The starting design is an antibody Fv directed at a 3-hydroxyacyl-ACP dehydratase from Bacteroidota.

Target sequence: MKKLFTIESVTATEPGNFRATARLNTTHEVFQGHFPEVPILPGVCSLYLIRICTETILGKKLQYVAVGTCKFSSVVEPLREETLLMNAKTEVQEETNEIKVSAELQYGTHPVLKMQALMKEVGI

Starting design: VH: EVQLQQSGPELVKPGASVKMSCKASGYTSTDDYIHWNKQSHGKSLEWIGYIIPGSTFNGYNHKFKGKATLTVDKSSSTAYMDVRTLTSEDSAVYYCGRSKFNSNTYWGQGTTLTVSS VL: DVLMTQTPLSLPVSLGDQASISCRSSQTEDELIDDETLEWYLQKPGQSPKLLIYKISNRESGVPDRFSGSGSGTDFTLKISRVEAEDLGVYYCFQNLYGRQTFGGGTKLEIK

Folding the sequences together gives this model.
């Protein structure tokens, strides 16, 4: 029952910022469904990881409200195991209490994703 | 080796507030998570929340939002928990713990809080 | 909300017996994340909990090799191969999911 990600750390860096690391299961079936020459980590999987790490550091359950992004789709070589590295900034939006998240995700030294998004705490 | 020394027992009246401390000695890091847990007599532990020294990040169990407030003084390596509007249900042993994200926790000895009319 | 369910709640033994304690997590959201944060603690009367096992099966420094942890997914087990008097107390499983920490309800290991 091996999943796609194993999160290894989520660490505060600067006020409002965090860094996270994860291992990627390069044998996961998600890579078998991509075209065979260039396996790609799907953007929705990256967004999932970013949300979970953000929830972890903020101690809140969150959902995406809106996603704006400038993407680099990463080639993930299934035979190479590298660290996924996330650097993120969070800022609470005074008017809405939504959380603006800017995140960069790398695999080894290769960019995977840059994004900006809004999240909100799941209803209480 | 990290050792955590918590403040002594507290006996307080309902409606009051209390501030407990947790002082670290030995090597510590500003990216450590400092967790607080509540253990009512004869029961398991309930996680209250965490704070990370030198950051704006706190996380709270929703049950304790507005009830507990976590702070830290980096210069003295001391974490604090304020518990307000005390009732008899707040009587418990409170533990601080210190860890990295995905590592074992070093525990303080506990602070016994008794709320008695 | 994650619940950690331990069984049994009380486990009477004779010294030298093998003991087995089960823990089940009610985890429902992690379809993509392997979470290896499952830990076991022992709490003796008047003491804080002490870590025995971390990451499902790794013994903390100084923990005797008669303690072993196993499991995967939502089902986990702590075994004590030969119970000694110093092993008596309450055992807790513990999990950290999405920054939220949860303890099991406890299992009291006691002499028959």
């Amino acid at each position: 029952m091996k999943k796609l990600f194993t999160i290894e750390s989520v660490t505060a860096t600067e006020p409002g910022n965090f860094r996270a690391t994860a291992r990627l299961n390069t044998t996961h079936e998600v890579f078998q469904g991509h075209f065979p020459e260039v396996p790609i980590l799907p953007g929705v999987c990256s967004l999932y990881l970013i949300r979970i790490c953000t929830e972890t550091i903020l101690g809140k359950k969150l959902q995406y409200v809106a996603v704006g992004t400038c993407k680099f789709s990463s080639v993930v070589e299934p035979l190479r195991e590298e660290t996924l590295l996330m650097n993120a900034k969070t800022e609470v939006q005074e008017e809405t209490n939504e959380i603006k998240v800017s995140a960069e995700l790398q695999y080894g030294t290769h960019p995977v994703l840059k994004m900006q998004a809004l999240m909100k705490e799941v209803g209480i | 080796e990290v050792q955590l020394q918590q403040s002594g027992p507290e006996l307080v009246k309902p409606g009051a507030s209390v501030k407990m401390s947790c002082k670290a000695s030995g090597y510590t890091s500003t990216d450590d998570y400092i967790h607080w847990n509540k253990q009512s007599h004869g029961k398991s532990l309930e996680w209250i929340g965490y704070i990370i020294p030198g950051s704006t990040f706190n996380g709270y169990n929703h049950k304790f939002k507005g009830k507990a407030t976590l702070t830290v003084d980096k210069s003295s390596s001391t974490a604090y928990m304020d518990v307000r509007t005390l009732t008899s249900e707040d009587s418990a042993v409170y533990y601080c713990g210190r860890s990295k994200f995905n590592s074992n926790t070093y525990w303080g000895q506990g602070t016994t809080l008794t709320v008695s009319s | 909300d994650v619940l950690m369910t331990q069984t049994p709640l009380s486990l009477p033994v004779s010294l030298g017996d093998q003991a087995s304690i089960s823990c089940r997590s009610s985890q429902t959201e992690d379809e993509l994340i392997d979470d290896e944060t499952l830990e076991w603690y022992l709490q003796k009367p008047g003491q804080s909990p002490k870590l025995l096992i971390y990451k499902i099966s790794n013994r903390e420094s100084g923990v005797p090799d008669r303690f072993s942890g196993s499991g995967s997914g939502t089902d986990f087990t702590l075994k004590i191969s030969r119970v000694e008097a110093e092993d008596l107390g309450v055992y807790y499983c513990f999990q950290n999911l999405y920054g939220r920490q949860t303890f099991g309800g406890g299992t009291k290991l006691e002499i028959k």

All structures and outcomes here are computed predictions, and none has been measured. Numbering is sequential along each chain shown.

As modelled, light-chain Leu32 and Asp34 form backbone hydrogen bonds with target Phe5, while heavy-chain Tyr33 and Phe101 meet the same strand around Val10. Heavy-chain Phe57 lies among target Ala12, Gly16, Asn17, Phe18, Ile57 and Leu58, and heavy-chain Tyr50 reaches the end of a target helix. Each candidate is made from, and compared with, the best design so far, called the template.

What would you expect light-chain p.Leu32Trp + p.Asp34Lys to do to binding, if anything?

Prediction: Probably nothing, so the template stays. Both positions keep their backbone hydrogen bonds to target Phe5 and their packing partners. Main-chain pairing can persist with different side chains, which may explain why added bulk and a reversed charge are tolerated together.

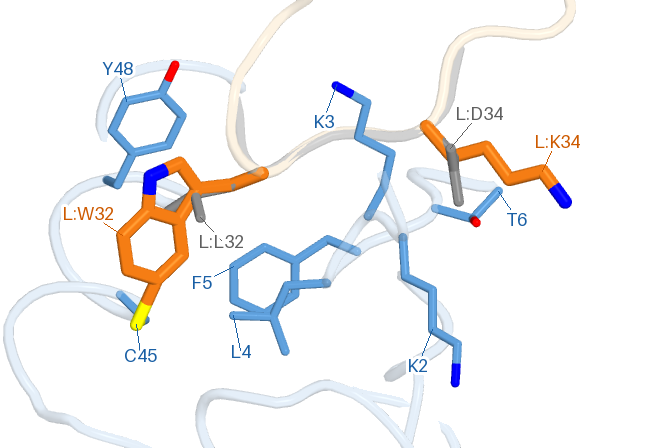
Light-chain p.Leu32Trp + p.Asp34Lys near target Lys3, Leu4, Phe5 and Tyr48, with old side chains gray, new ones orange and target residues blue. Here and below, any dashes link polar atoms that lie close in one sampled model; some don't hold up in repeat predictions, and the text doesn't count them.

True or false: heavy-chain p.Phe57Trp + light-chain p.Glu31Thr would boost predicted affinity.

Prediction: False; it goes down. Heavy-chain Phe57 fits between target Phe18, Leu58 and their neighbours, whereas light-chain Glu31 only grazes target Lys3 and Tyr48. The candidate cannot be placed reliably on the target. Tryptophan may be too large for the site, though neither swap is tested alone.

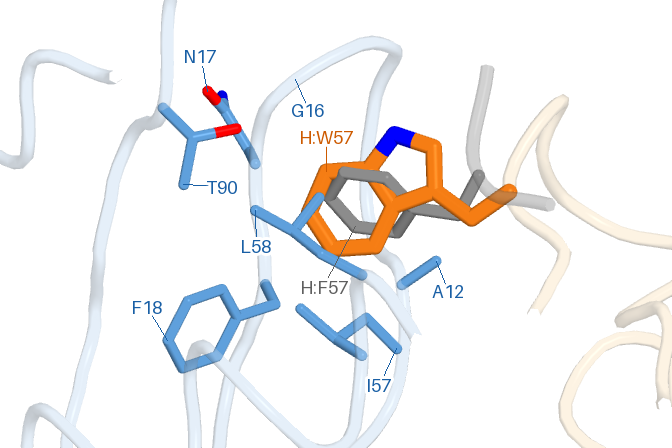
Heavy-chain p.Phe57Trp among target Ala12, Phe18, Ile57 and Leu58.

Does heavy-chain p.Asp31Asn + p.Tyr50Leu + light-chain p.Glu36Gln improve, impair or maintain binding?

Prediction: Likely impairs it, and the binding arrangement becomes uncertain. In the template, heavy-chain Asp31 touches target Thr11, and light-chain Glu36 has no stable partner. Heavy-chain Tyr50 hydrogen-bonds to the backbone of target Thr56 and Ile57. A leucine side chain cannot do that, making it a plausible but unproven cause.

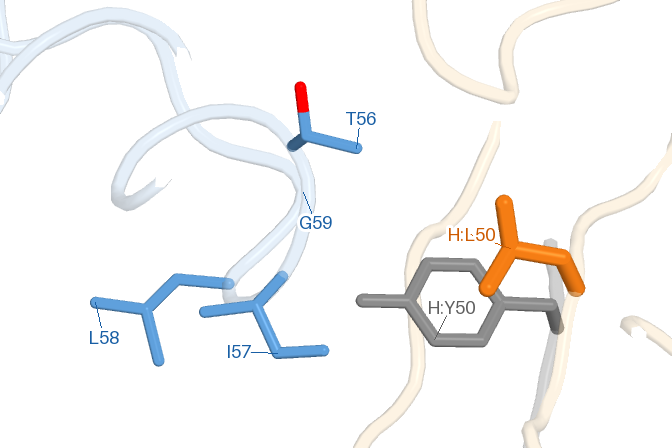
Heavy-chain p.Tyr50Leu beside target Thr56, Ile57 and Gly59.

True or false: the light-chain p.Tyr98Arg candidate would outperform the template in binding.

Prediction: True, and it becomes the template. Arginine rests against target Ile52 as tyrosine does. Elsewhere, heavy-chain Tyr50 loses its bond to target Thr56, and light-chain Leu32 leaves target Cys45. These contacts do not explain the gain, although a positive charge may suit nearby target Glu55.

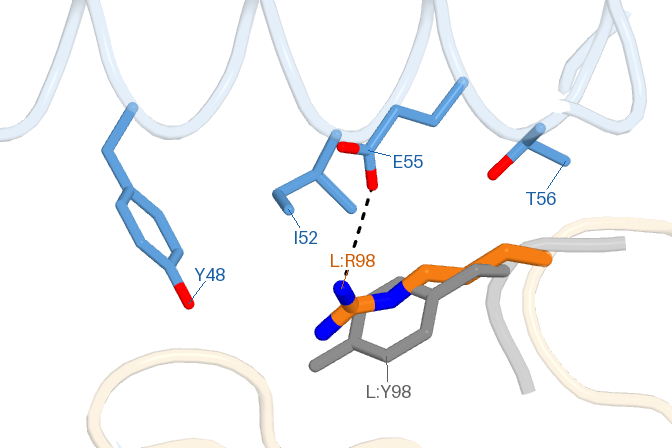
Light-chain p.Tyr98Arg beside target Tyr48, Ile52 and Glu55.

Could you assess whether heavy-chain p.Phe101Trp + light-chain p.Leu32Gln + p.Asp34Tyr makes a better or a worse binder?

Prediction: A far worse binder. Heavy-chain Trp101 keeps phenylalanine's partners, target Ile7 through Val10 and Thr56. Both light-chain positions, however, lose their backbone hydrogen bonds: Gln32 retains only target Tyr48, and Tyr34 lies against target Phe5, Thr6, Ile7 and Ile52. The lost pairing probably matters most, suggesting that side chains can disturb even a main-chain contact.

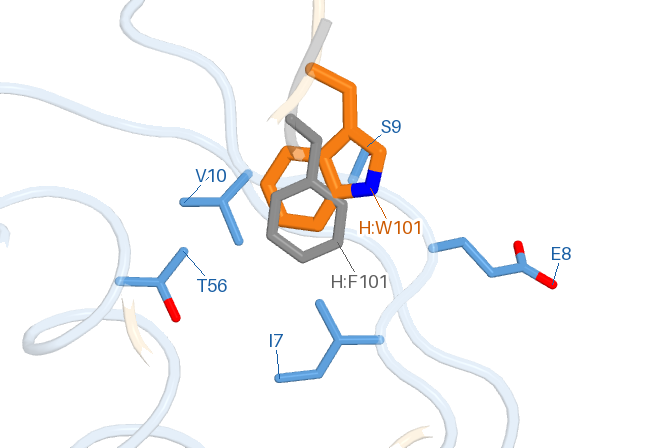
Heavy-chain p.Phe101Trp against target Ile7, Ser9, Val10 and Thr56.

With light-chain p.Glu29Leu + p.Arg98Pro, is binding tightened or loosened?

Prediction: Greatly loosened, by the look of it. Light-chain position 29 loses its salt bridge to target Lys3, although light-chain Asp35 picks one up. Light-chain Pro98 touches target Glu55, Thr56 and Gly59 in place of Ile52, and packing on target Glu8 and Lys3 is lost elsewhere. Removing the charges or constraining the loop with proline could each contribute.

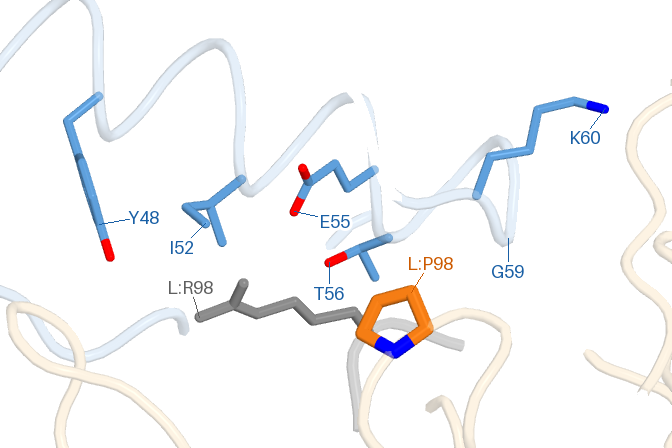
Light-chain p.Arg98Pro near target Ile52, Glu55, Thr56 and Gly59.

What would you expect heavy-chain p.Phe57Tyr + p.Asn102Gly to do to binding, if anything?

Prediction: Probably strengthen it, and both swaps join the template. Heavy-chain Tyr57 keeps the ring's packing and adds hydrogen bonds to target Thr90 and the backbone of target Gly16 and Asn17. Heavy-chain position 102 has no lasting contact before or after. The added hydroxyl is the likelier source of the gain, though glycine could help indirectly.

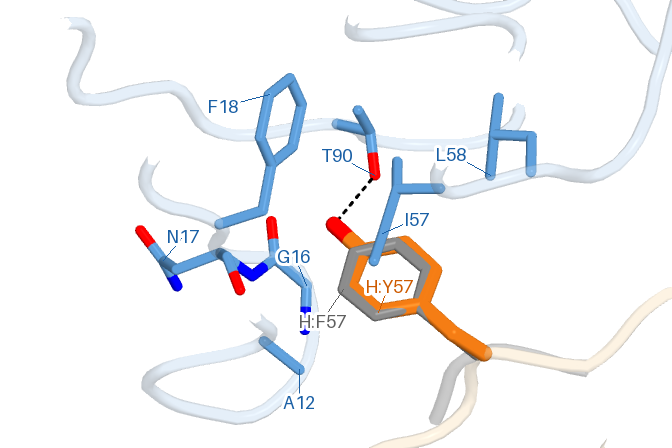
Heavy-chain p.Phe57Tyr among target Gly16, Asn17, Phe18 and Thr90.

True or false: heavy-chain p.Thr56Asp would raise predicted affinity.

Prediction: False; it stays about level, and the template is unchanged. Threonine only brushes target Gly16, and aspartate only brushes Pro15 and Gly16, so there seems little to gain or lose.

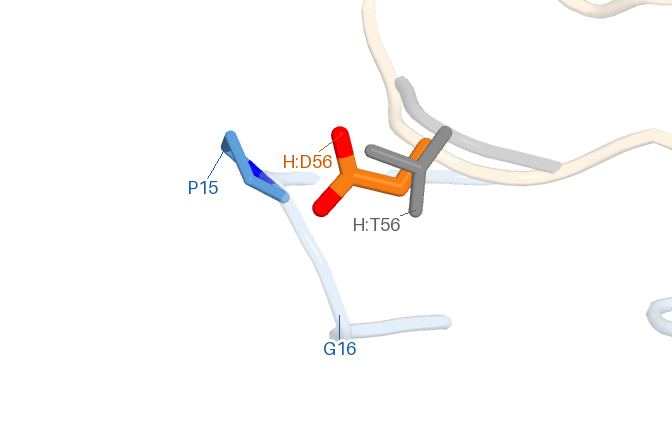
Heavy-chain p.Thr56Asp beside target Pro15 and Gly16.

Would you estimate that heavy-chain p.Gly59Tyr improves, impairs or maintains binding?

Prediction: Likely impairs it severely. The glycine makes glancing contact with target Leu58, and with tyrosine no dependable complex emerges. There may be no room for a ring, or the loop may need glycine's backbone freedom.

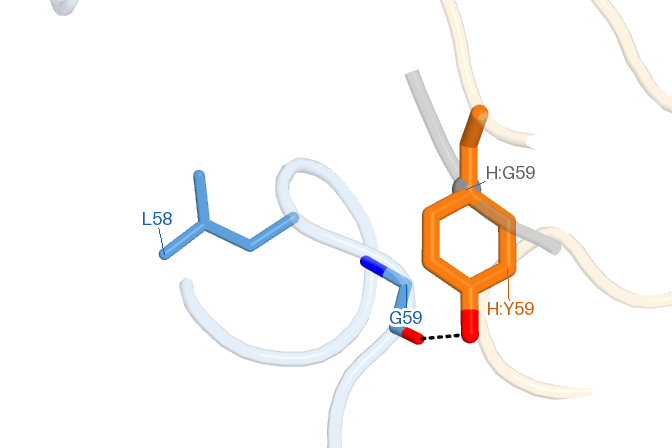
Heavy-chain p.Gly59Tyr beside target Leu58 and Gly59.

True or false: heavy-chain p.Gly59Asp + light-chain p.Asp34Glu would outperform the template in binding.

Prediction: False, it would fall far short, with no clear placement on the target. In the template, light-chain Asp34 touches target Lys3 and pairs with the backbone of Phe5, contacts that even lysine preserves in the first candidate. Suspicion therefore falls more on again replacing the heavy-chain glycine beside target Leu58, though the swaps are not separated.

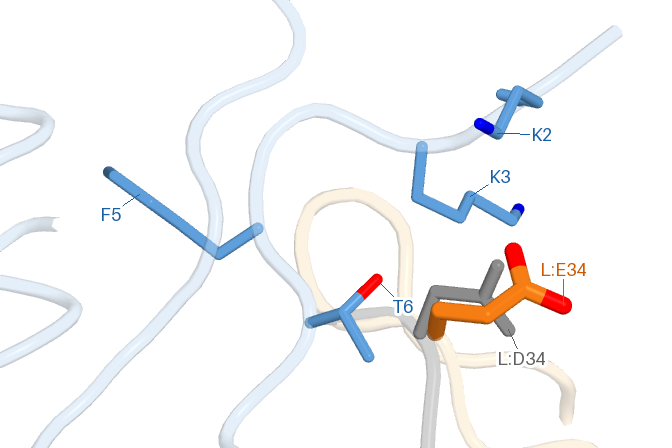
Light-chain p.Asp34Glu near target Lys2, Lys3, Phe5 and Thr6.

Could you judge whether heavy-chain p.Tyr50Gln makes a better or a worse binder?

Prediction: A much worse binder. The template's tyrosine hydrogen-bonds to the backbone of target Ile57, and the candidate has no trustworthy binding geometry. Glutamine can also donate hydrogen bonds, so the ring's reach and rigidity probably matter.

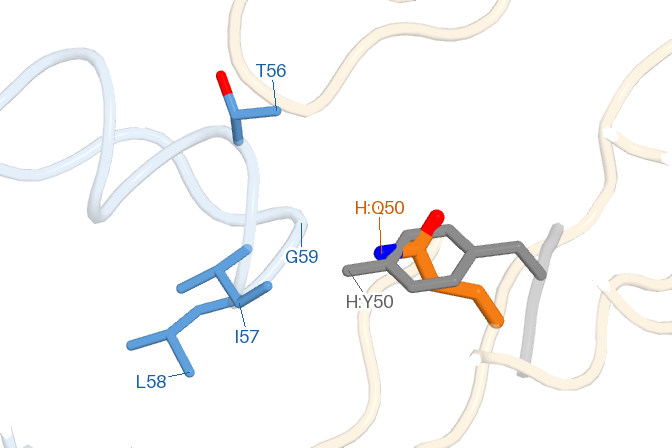
Heavy-chain p.Tyr50Gln beside target Thr56, Ile57 and Gly59.

With heavy-chain p.Ser55Pro + p.Gly59Tyr + light-chain p.Ile33Phe, is binding tightened or loosened?

Prediction: Sharply loosened, it seems. In the template, light-chain Ile33 nestles among target Phe5, Ile7, Tyr48 and Ile52, and heavy-chain Ser55 skims target Ala12 and Pro15. The new contacts cannot be assigned reliably. Heavy-chain p.Gly59Tyr is highly damaging alone, so little can be inferred about its companions.

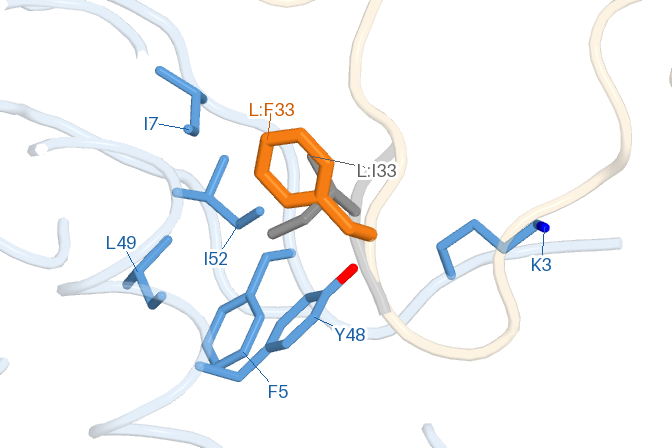
Light-chain p.Ile33Phe among target Phe5, Ile7, Tyr48 and Ile52.

What would you expect light-chain p.Glu31Pro + p.Arg98Tyr to do to binding, if anything?

Prediction: Probably weaken it greatly, leaving the complex poorly defined. In this template, light-chain Arg98 touches target Ile52 and forms a salt bridge with Glu55, which tyrosine cannot supply. Yet the starting design docks with that tyrosine, so proline may share the blame: light-chain position 31 hardly touches the target but adjoins the backbone-paired light-chain Leu32.

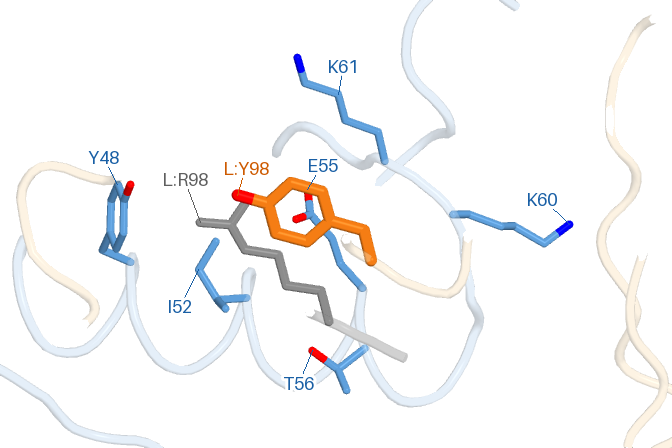
Light-chain p.Arg98Tyr near target Ile52, Glu55 and Thr56.

True or false: heavy-chain p.Tyr50Leu would boost predicted affinity.

Prediction: False; it drops steeply. Tested alone, the swap removes the hydroxyl that bonds to the backbone of target Ile57, and no convincing arrangement remains. Neither hydrophobic leucine nor polar glutamine substitutes, suggesting that this helix end needs ring and hydroxyl together.

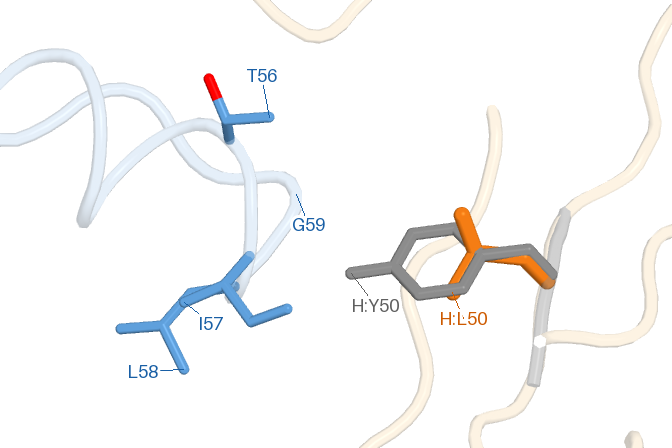
Heavy-chain p.Tyr50Leu, laid onto the template's pose, beside target Thr56, Ile57 and Gly59.

Does heavy-chain p.Ser55Gly + p.Thr56Asp + light-chain p.Thr37Leu improve, impair or maintain binding?

Prediction: Likely improves it, and all three swaps enter the template. Heavy-chain Gly55 gains a backbone hydrogen bond with target Gly16, and heavy-chain Asp56 settles against target Pro15. Light-chain position 37 still has no consistent contact. Heavy-chain Tyr50 regains its bond to target Thr56 and light-chain Asp34 reaches target Lys2, while light-chain Arg100 loses its bond to target Gly59. Since the aspartate swap alone changes little, glycine may be letting the loop approach more closely, but its effect is not isolated.

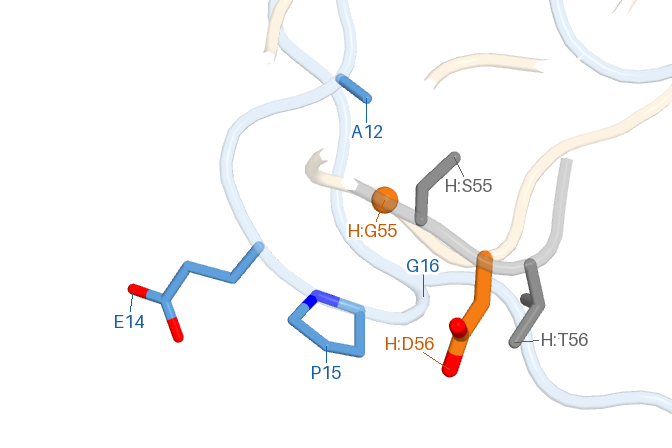
Heavy-chain p.Ser55Gly + p.Thr56Asp beside target Ala12, Pro15 and Gly16.

True or false: the heavy-chain p.Ser99Gly candidate would outperform the template in binding.

Prediction: False, it would underperform badly. Neither residue holds a contact with the target, so local contacts offer no explanation. Light-chain Asp34 does lose its packing on target Lys2 and its hydrogen bond to Thr6, hinting that the serine supports the shape of the binding loops.

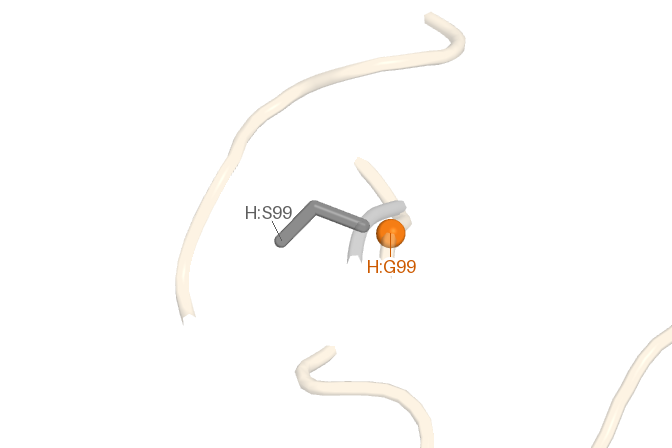
Heavy-chain p.Ser99Gly, with no target residue close enough to be drawn.

The best design overall carries heavy-chain p.Ser55Gly + p.Thr56Asp + p.Phe57Tyr + p.Asn102Gly and light-chain p.Thr37Leu + p.Tyr98Arg. It is predicted to bind far better than the starting design, with a confidently modelled interface.

Final design: VH: EVQLQQSGPELVKPGASVKMSCKASGYTSTDDYIHWNKQSHGKSLEWIGYIIPGGDYNGYNHKFKGKATLTVDKSSSTAYMDVRTLTSEDSAVYYCGRSKFGSNTYWGQGTTLTVSS VL: DVLMTQTPLSLPVSLGDQASISCRSSQTEDELIDDELLEWYLQKPGQSPKLLIYKISNRESGVPDRFSGSGSGTDFTLKISRVEAEDLGVYYCFQNLRGRQTFGGGTKLEIK

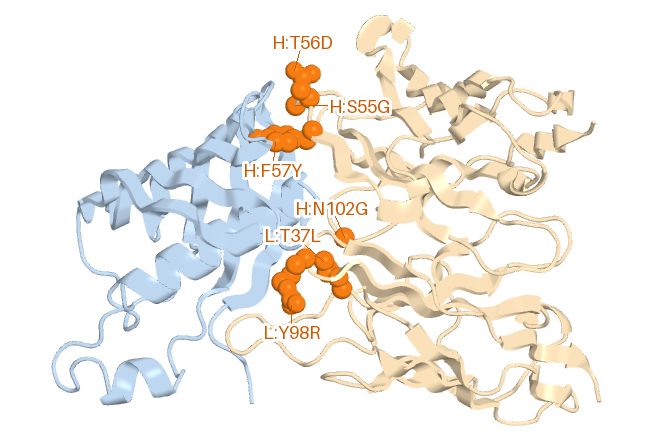
The whole final complex, with the target pale blue, the binder pale orange and side chains that differ from the start as orange spheres.

Against this target, the predictions favor hydrogen bonds to exposed backbone, supported by close packing. On the heavy chain, that means tyrosine at 50 for the target's helix end, tyrosine at 57 for the site around target Gly16, Phe18 and Thr90, and probably a flexible glycine at 55. Heavy-chain Tyr33 and the aromatic ring at 101 hold the target strand around Val10.

On the light chain, the predictions favor side chains at 32 and 34 that preserve backbone pairing with target Phe5, as leucine and aspartate do, and arginine at 98 near target Ile52 and Glu55. The best design also keeps hydrophobic light-chain Ile33 between the target's strand and helix, and acidic light-chain Glu29 beside target Lys3.

They argue against replacing heavy-chain Tyr50, enlarging heavy-chain Gly59 or trimming heavy-chain Ser99 to glycine. With less certainty, because the swaps come in combinations, they also discourage tryptophan at heavy-chain 57, proline at light-chain 31 or 98, and light-chain Gln32 together with Tyr34.